# A minibinder against a DinB family protein

A glycine sits in a helix of our target, a spot with no side chain among leucines and arginines. The target is a DinB family protein from Actinomycetota, possibly a single domain of it, and the binder has 74 residues.

Here is the target: MRRLGPRYAAPLTRLLPGEDGEVLRRRPDEHTWSALEYACHVRDVFDTYGARVARILAEDEPVLDSMDRDERPVRDRYNEQDPAVVAGQVADRAAALAAAFESLAPEAWERTAIHPYPEPAPRSLAWMARHVVHEGNHHLLDIGRVLRAARGR

And here is the starting binder: SEEEEESEEELERRIEEYAEAVLFFVELEVAAEENGNGEVTEEQVREFLSDFEEEELDLLEAILQRTLELYAAQ

Co-folded model of the target and the binder:
């Protein structure tokens, strides 16, 4: 996951020749996030999982809250944020989360929490590390897809 | 589950969409390299995909092949 910072930064900071930054904020349709919104989402996923790691180390099988995925883009005004600042935040949160996982004692990987999705169920820190890598890599592809649509491709 | 089977056409469309996204990012990475004018190779595409989930290896291989086909067609 340490390669995600540069990979997210490139599309957010390297516009095509003559291109306006508005393309990063363009939703392909009313039901699909913009590239900038996907980047903000991933930043917040990494931040949320950083807090979850700390909580799971401090508590025995805590019950985790939902992330409010669909509320955050409106509540936090994702499409109004600065793409360069967001790119830096993705990199910083990814590096912090990677360091948190890398510092775990071997026995800590089996610690669990009641994870809210798809339904409340026990999940280990090992599962969460794989899940977060999955989210980061696949939402990167979502950014590519929605930017292509926004550019008329 | 009864609704989980993806049609062959839907699978092909998903592979196409992902391959286009992968090519986009690999070209950005190649352009950012020291010389900035290298070609997209199978090794570079495979390295990009190496961080993706191993449990979908057949899908990743299909995406890899389609990415190289799209590049060759440019």

All the structures and effects we discuss come from computational prediction, and real binding may differ.

That glycine is the target's Gly144. The binder's first helix lies across it, while the second helix and the following loop reach target Arg3, Arg7 and Asn137. At each step we mutate the best binder so far, the parent, and compare the two.

## Around target Leu141 and Gly144

We begin with p.Phe52Ser. This loop phenylalanine rests against target Asn137 and Leu141. Predicted affinity decreases, and the parent stays. The mutant cannot be placed reliably, so we can only infer that serine is too small and polar to replace the ring.

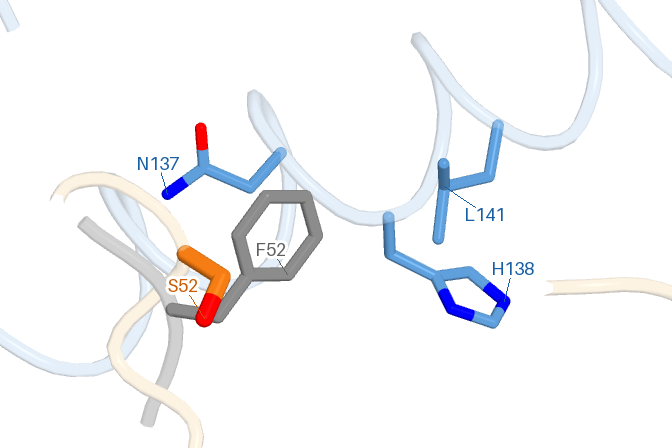
Binder p.Phe52Ser near target Asn137, His138 and Leu141, with the old side chain gray, the new one orange and target residues blue. The close-ups each come from a single predicted structure, whose polar contacts are dashed; only those that persist from model to model count as bonds in the text.

Next is p.Ala21Gly, in the first helix, where alanine meets target Leu141 and Gly144. Predicted affinity increases, giving us a new parent. Gly21 only grazes the target, but binder Phe24 now reaches target Arg148 and binder Leu28 reaches target Ala10, although binder Glu20 loses its salt bridge. Glycine usually destabilizes a helix; here, removing a methyl group may let the helices settle together more comfortably.

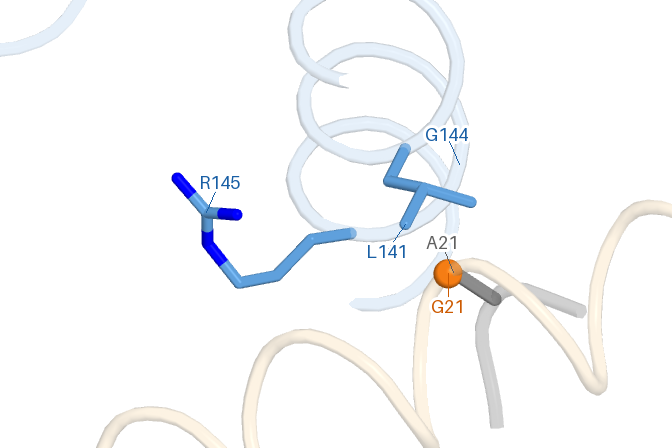
Binder p.Ala21Gly with target Leu141, Gly144 and Arg145.

## From the hydrophobic patch to its edges

Now take p.Phe24Trp + p.Ala32Met. Phe24 lies against target Pro11, Gly144, Leu147 and Arg148, while Ala32 brushes target Arg14. The pair decreases predicted affinity and is dropped. Tryptophan adds target Leu16 and methionine leans on Arg14, but hydrogen bonds to target His138 and Arg153 disappear. Perhaps the extra bulk shifts the binder.

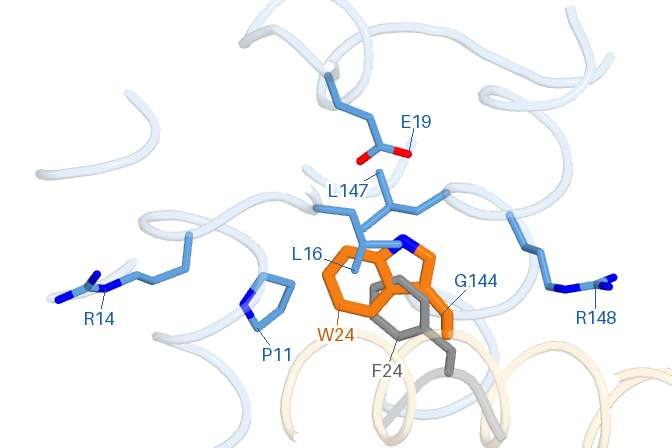
Binder p.Phe24Trp with target Pro11, Leu16, Gly144, Leu147 and Arg148.

In p.Leu23Phe + p.Asp51Asn, the leucine only skims target Arg148, whereas the aspartate, in the second helix, forms salt bridges with target Arg3 and Arg7 and a backbone hydrogen bond with Asn137. We see a large decrease in predicted affinity and no dependable binding geometry. Losing the negative charge is a plausible cause, though the new ring could also contribute.

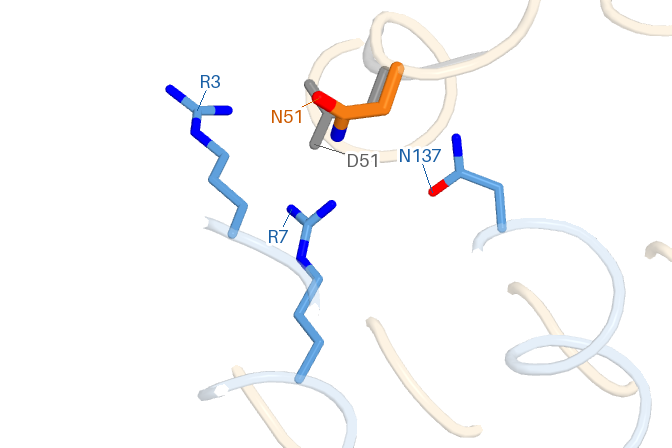
Binder p.Asp51Asn with target Arg3, Arg7 and Asn137.

With p.Phe24Leu + p.Phe48Tyr, we alter the ring over target Gly144 and Leu147 and the second-helix ring beside target Arg7, Leu140 and Leu141. Predicted affinity decreases sharply, and the binder's position becomes uncertain. Leucine may cover too little surface, or tyrosine may bring a hydroxyl into a greasy spot.

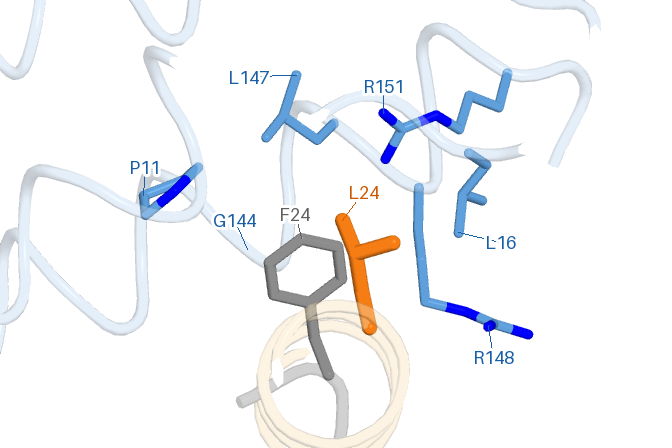
Binder p.Phe24Leu with target Pro11, Gly144, Leu147 and Arg148.

What about p.Phe24Trp alone, replacing the ring that spans target Pro11 to Arg148? The decrease in predicted affinity is large, with no trustworthy arrangement to inspect. This parent apparently accommodates the bigger ring poorly, and the loss was milder when Met32 came along.

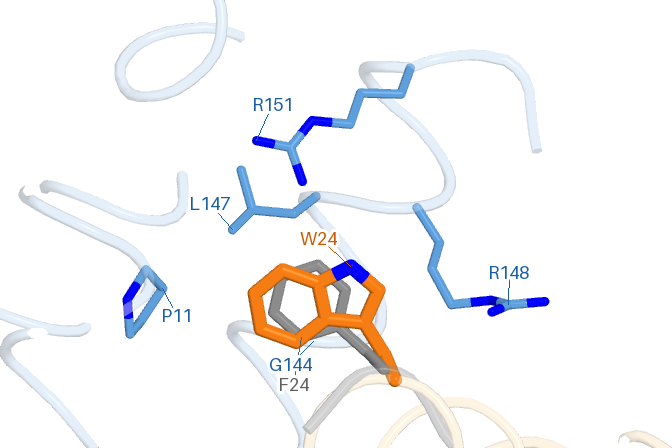
Binder p.Phe24Trp with target Pro11, Gly144, Leu147 and Arg151.

Farther along the first helix comes p.Leu28Tyr + p.Ala32Met. Leu28 contacts target Ala10 and Pro11, and Ala32 just reaches target Arg14. Together they increase predicted affinity, and both enter the parent. Tyr28 hydrogen-bonds to the backbone of Ala10 and Arg14 and lies against Ala10, Pro11 and Leu16; Met32 covers Arg14 and Leu16. This target loop seems to suit long side chains that offer nonpolar surface and a bond to its backbone, though we cannot divide the credit. Binder Glu29, meanwhile, loses its salt bridge to target Arg7.

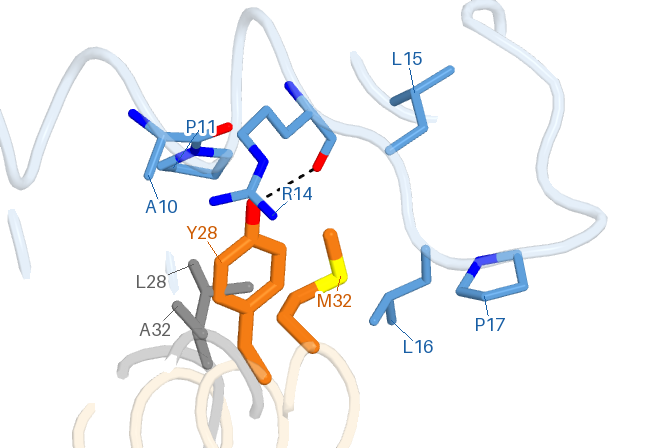
Binder p.Leu28Tyr + p.Ala32Met with target Ala10, Pro11, Arg14 and Leu16.

We turn to p.Phe25Asn + p.Phe48Leu. Phe25 sits against target Pro11, Leu140 and Gly144, and Phe48 against target Arg7 and Leu141. Predicted affinity decreases steeply, so the parent stands. No clear docking emerges, probably because smaller side chains, one of them polar, leave the hydrophobic center poorly filled.

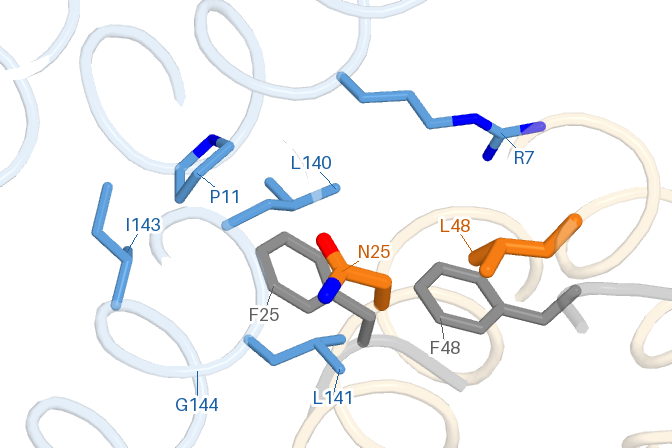
Binder p.Phe25Asn + p.Phe48Leu with target Arg7, Pro11, Leu140, Leu141 and Gly144.

## The charged rim and the aromatic center

The next step is p.Glu20Gln + p.Glu55Thr. Glu20 lies along target Arg145, and the loop residue Glu55 hydrogen-bonds to target His134. Predicted affinity is essentially unchanged, and we keep the parent. Gln20 preserves the Arg145 contact, while Thr55 makes no lasting contact. Neither charge looks essential here.

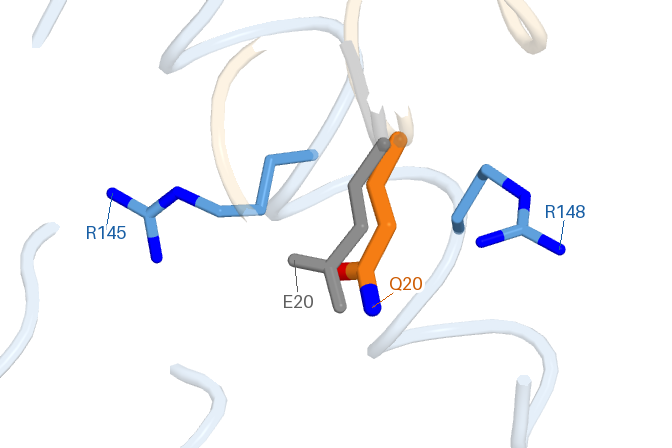
Binder p.Glu20Gln with target Arg145 and Arg148.

Consider p.Glu20Asp + p.Phe52Met, which changes that same neighbor of target Arg145 and the ring against target Asn137 and Leu141. The result is a large decrease in predicted affinity. Asp20 gains a salt bridge to target Arg148, but Met52 keeps only Leu141. The missing ring may outweigh the new charge pair, which would fit the serine result.

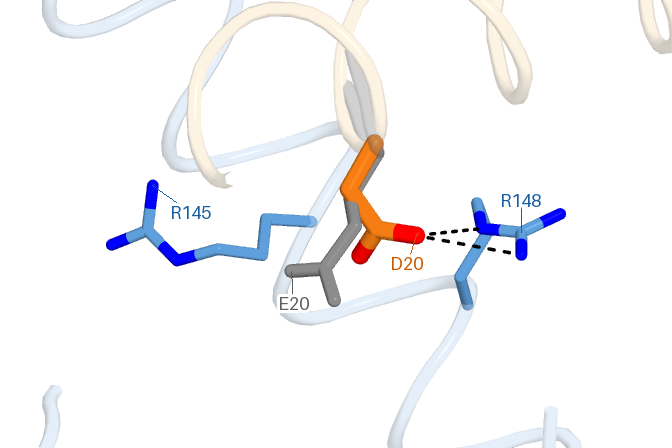
Binder p.Glu20Asp with target Arg145 and Arg148.

In p.Phe25Ser + p.Glu54Met, we replace the ring on target Pro11, Leu140 and Gly144, plus a loop glutamate that hydrogen-bonds to target Asn137. Again predicted affinity decreases greatly, and the complex is poorly defined. Both polar replacements of Phe25 accompany large losses, suggesting a need for hydrophobic bulk, although neither comes alone.

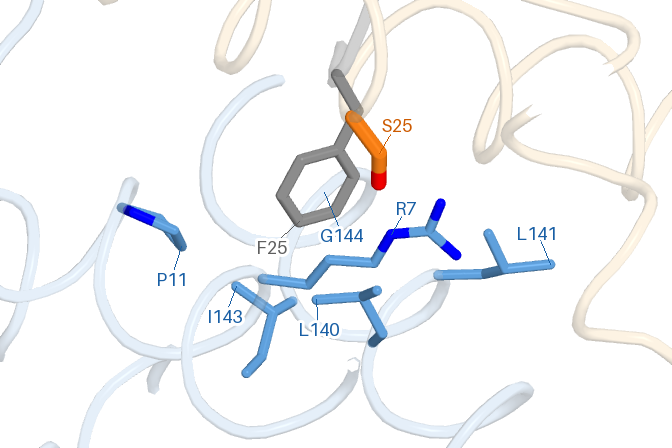
Binder p.Phe25Ser with target Pro11, Leu140, Ile143 and Gly144.

Now for p.Phe24Trp + p.Met32Asp. In this parent, Phe24 contacts target Gly144, Leu147, Arg148 and Arg151, and Met32 covers target Arg14 and Leu16. Predicted affinity decreases by a wide margin. Trp24 adds target Pro11 and Asp32 forms a salt bridge with Arg14, but position 32 lets go of Leu16, and binder Tyr28 of Pro11. Salt bridges also appear elsewhere, so exposed charge pairs may be poor compensation for nonpolar packing.

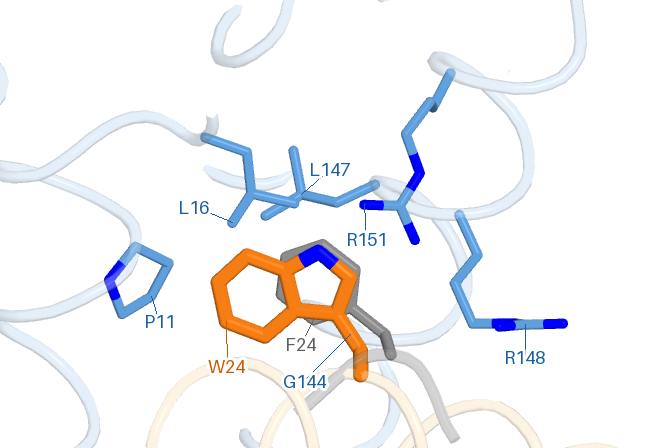
Binder p.Phe24Trp with target Pro11, Gly144, Leu147, Arg148 and Arg151.

Then comes p.Glu17Tyr + p.Phe52Asn. Glu17, in the first helix, rests on target Arg145, and Phe52 on target Asn137 and Leu141. This brings a large decrease in predicted affinity. Tyr17 touches target His138, Asp142 and Arg145, even hydrogen-bonding to Asp142, but Asn52 loses Leu141. Removal of the Phe52 ring is again the likelier culprit.

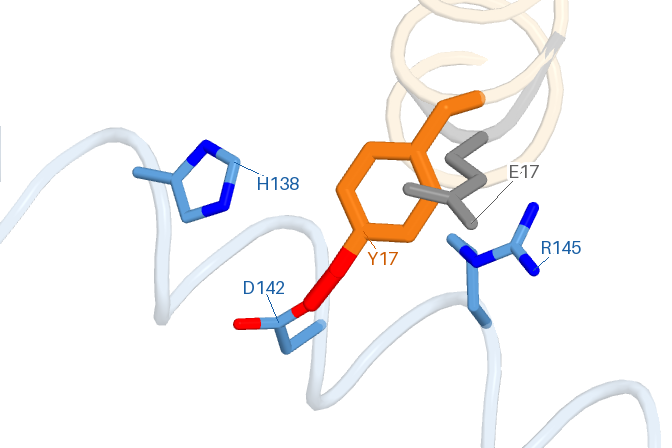
Binder p.Glu17Tyr with target His138, Asp142 and Arg145.

We move to p.Phe24Trp + p.Glu29Asp. Phe24 still lies over target Gly144, Leu147, Arg148 and Arg151, while Glu29 has no consistent partner. Predicted affinity increases, and this becomes the parent. Trp24 trades Arg151 for target Pro11, Asp29 forms a salt bridge with target Arg7, and binder Glu20 pairs with Arg148 again. Tryptophan's effect seems to depend on its neighbors: here it has Tyr28, Met32 and Asp29 together. The contacts don't fully explain the gain, since similar ones appeared with Asp32.

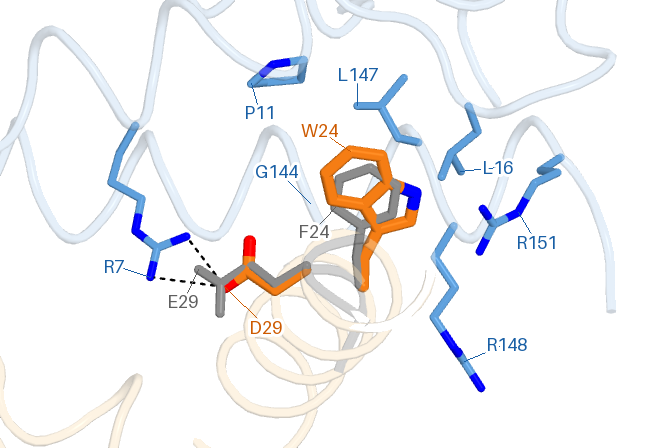
Binder p.Phe24Trp + p.Glu29Asp with target Arg7, Pro11, Gly144, Leu147 and Arg148.

## The binder's loops and the face toward target Leu141

Take p.Glu55Val, at a loop position with no persistent target contact in this parent. Predicted affinity holds about level, and the mutation is not kept. Valine finds no partner either, though binder Glu54 now rests against target Asn137. Position 55 appears peripheral.

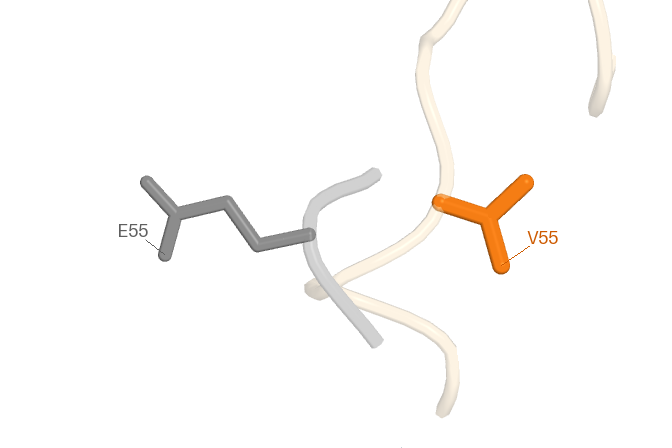
Binder p.Glu55Val, with the old binder laid onto the new pose and no target residue close enough to draw.

With p.Tyr18Val, we replace a first-helix ring that lies against target His138 and Leu141 and hydrogen-bonds to the histidine. Predicted affinity decreases, so tyrosine stays. Valine loses His138 and scarcely reaches Leu141, presumably because it lacks both the length and the hydroxyl.

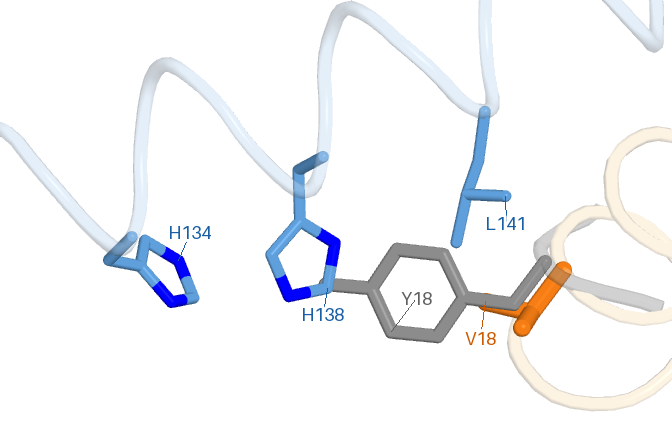
Binder p.Tyr18Val with target His134, His138 and Leu141.

Next, p.Glu56Asp shortens a loop residue that has no regular contact with the target. There is no appreciable change in predicted affinity, and the parent remains. Aspartate also stays clear, and a new contact between binder Glu54 and target Val133 seems to matter little.

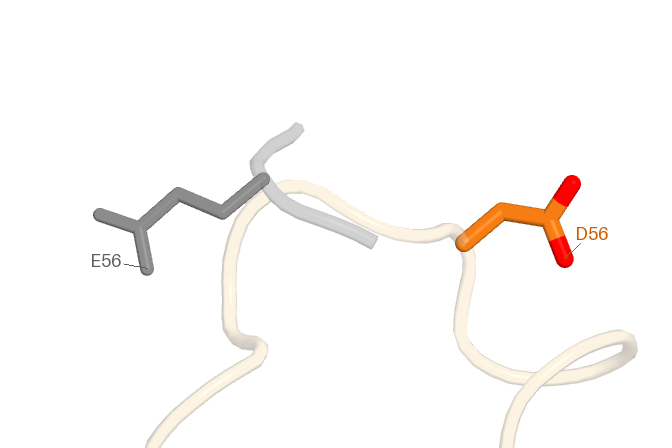
Binder p.Glu56Asp, with the old binder laid onto the new pose and no target residue near enough to show.

In p.Glu2Pro + p.Val22Thr, Glu2 makes no stable target contact, while Val22 touches target Leu141. Predicted affinity stays about the same, and neither mutation is retained. Pro2 remains unengaged and Thr22 only grazes Leu141, suggesting that this contact is a minor one.

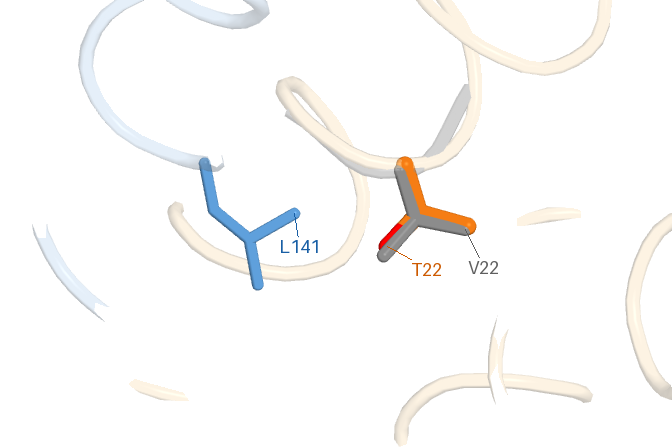
Binder p.Val22Thr with target Leu141.

## What this surface asks of a binder

The best design carries p.Ala21Gly + p.Phe24Trp + p.Leu28Tyr + p.Glu29Asp + p.Ala32Met. Its interface is modelled with confidence, and its predicted affinity is far higher than at the start.

Its sequence is: SEEEEESEEELERRIEEYAEGVLWFVEYDVAMEENGNGEVTEEQVREFLSDFEEEELDLLEAILQRTLELYAAQ

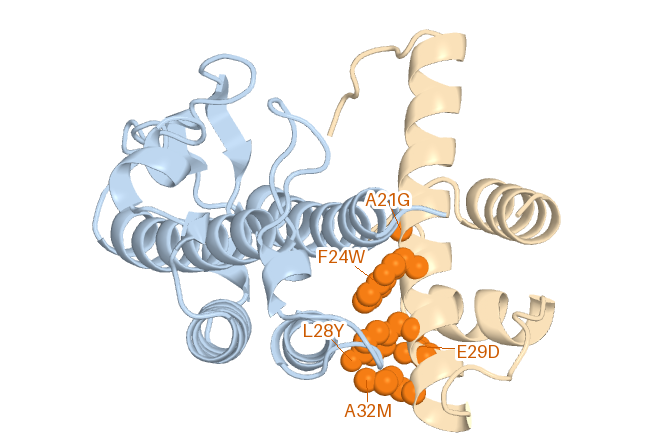
The whole final complex, with the target pale blue, the binder pale orange and side chains that differ from the start as orange spheres.

The predictions favor aromatic cover for the target's Pro11, Leu140, Leu141, Gly144 and Leu147, with glycine at binder position 21 facing Gly144. Binder Tyr18, beside target His138, and Phe52, beside target Asn137, each have support from single mutations. Phe25 and Phe48 look important too, though that evidence comes from pairs. Position 24 favors a ring, with tryptophan succeeding only in the company of Tyr28, Asp29 and Met32.

At the target loop around Arg14, the predictions favor tyrosine at binder position 28 for backbone hydrogen bonds, together with a long nonpolar side chain at 32. Around the rim, they favor acids at binder positions 29 and 51, facing target Arg7 and Arg3, again on paired evidence. Binder positions 2, 22, 55 and 56 tolerate the substitutions tried, as does position 20 with glutamine.

What the predictions disfavor is shrinking the central rings, making them polar, or giving up hydrophobic packing for a salt bridge. Even on this arginine-rich surface, added charge pairs do not guarantee higher predicted affinity.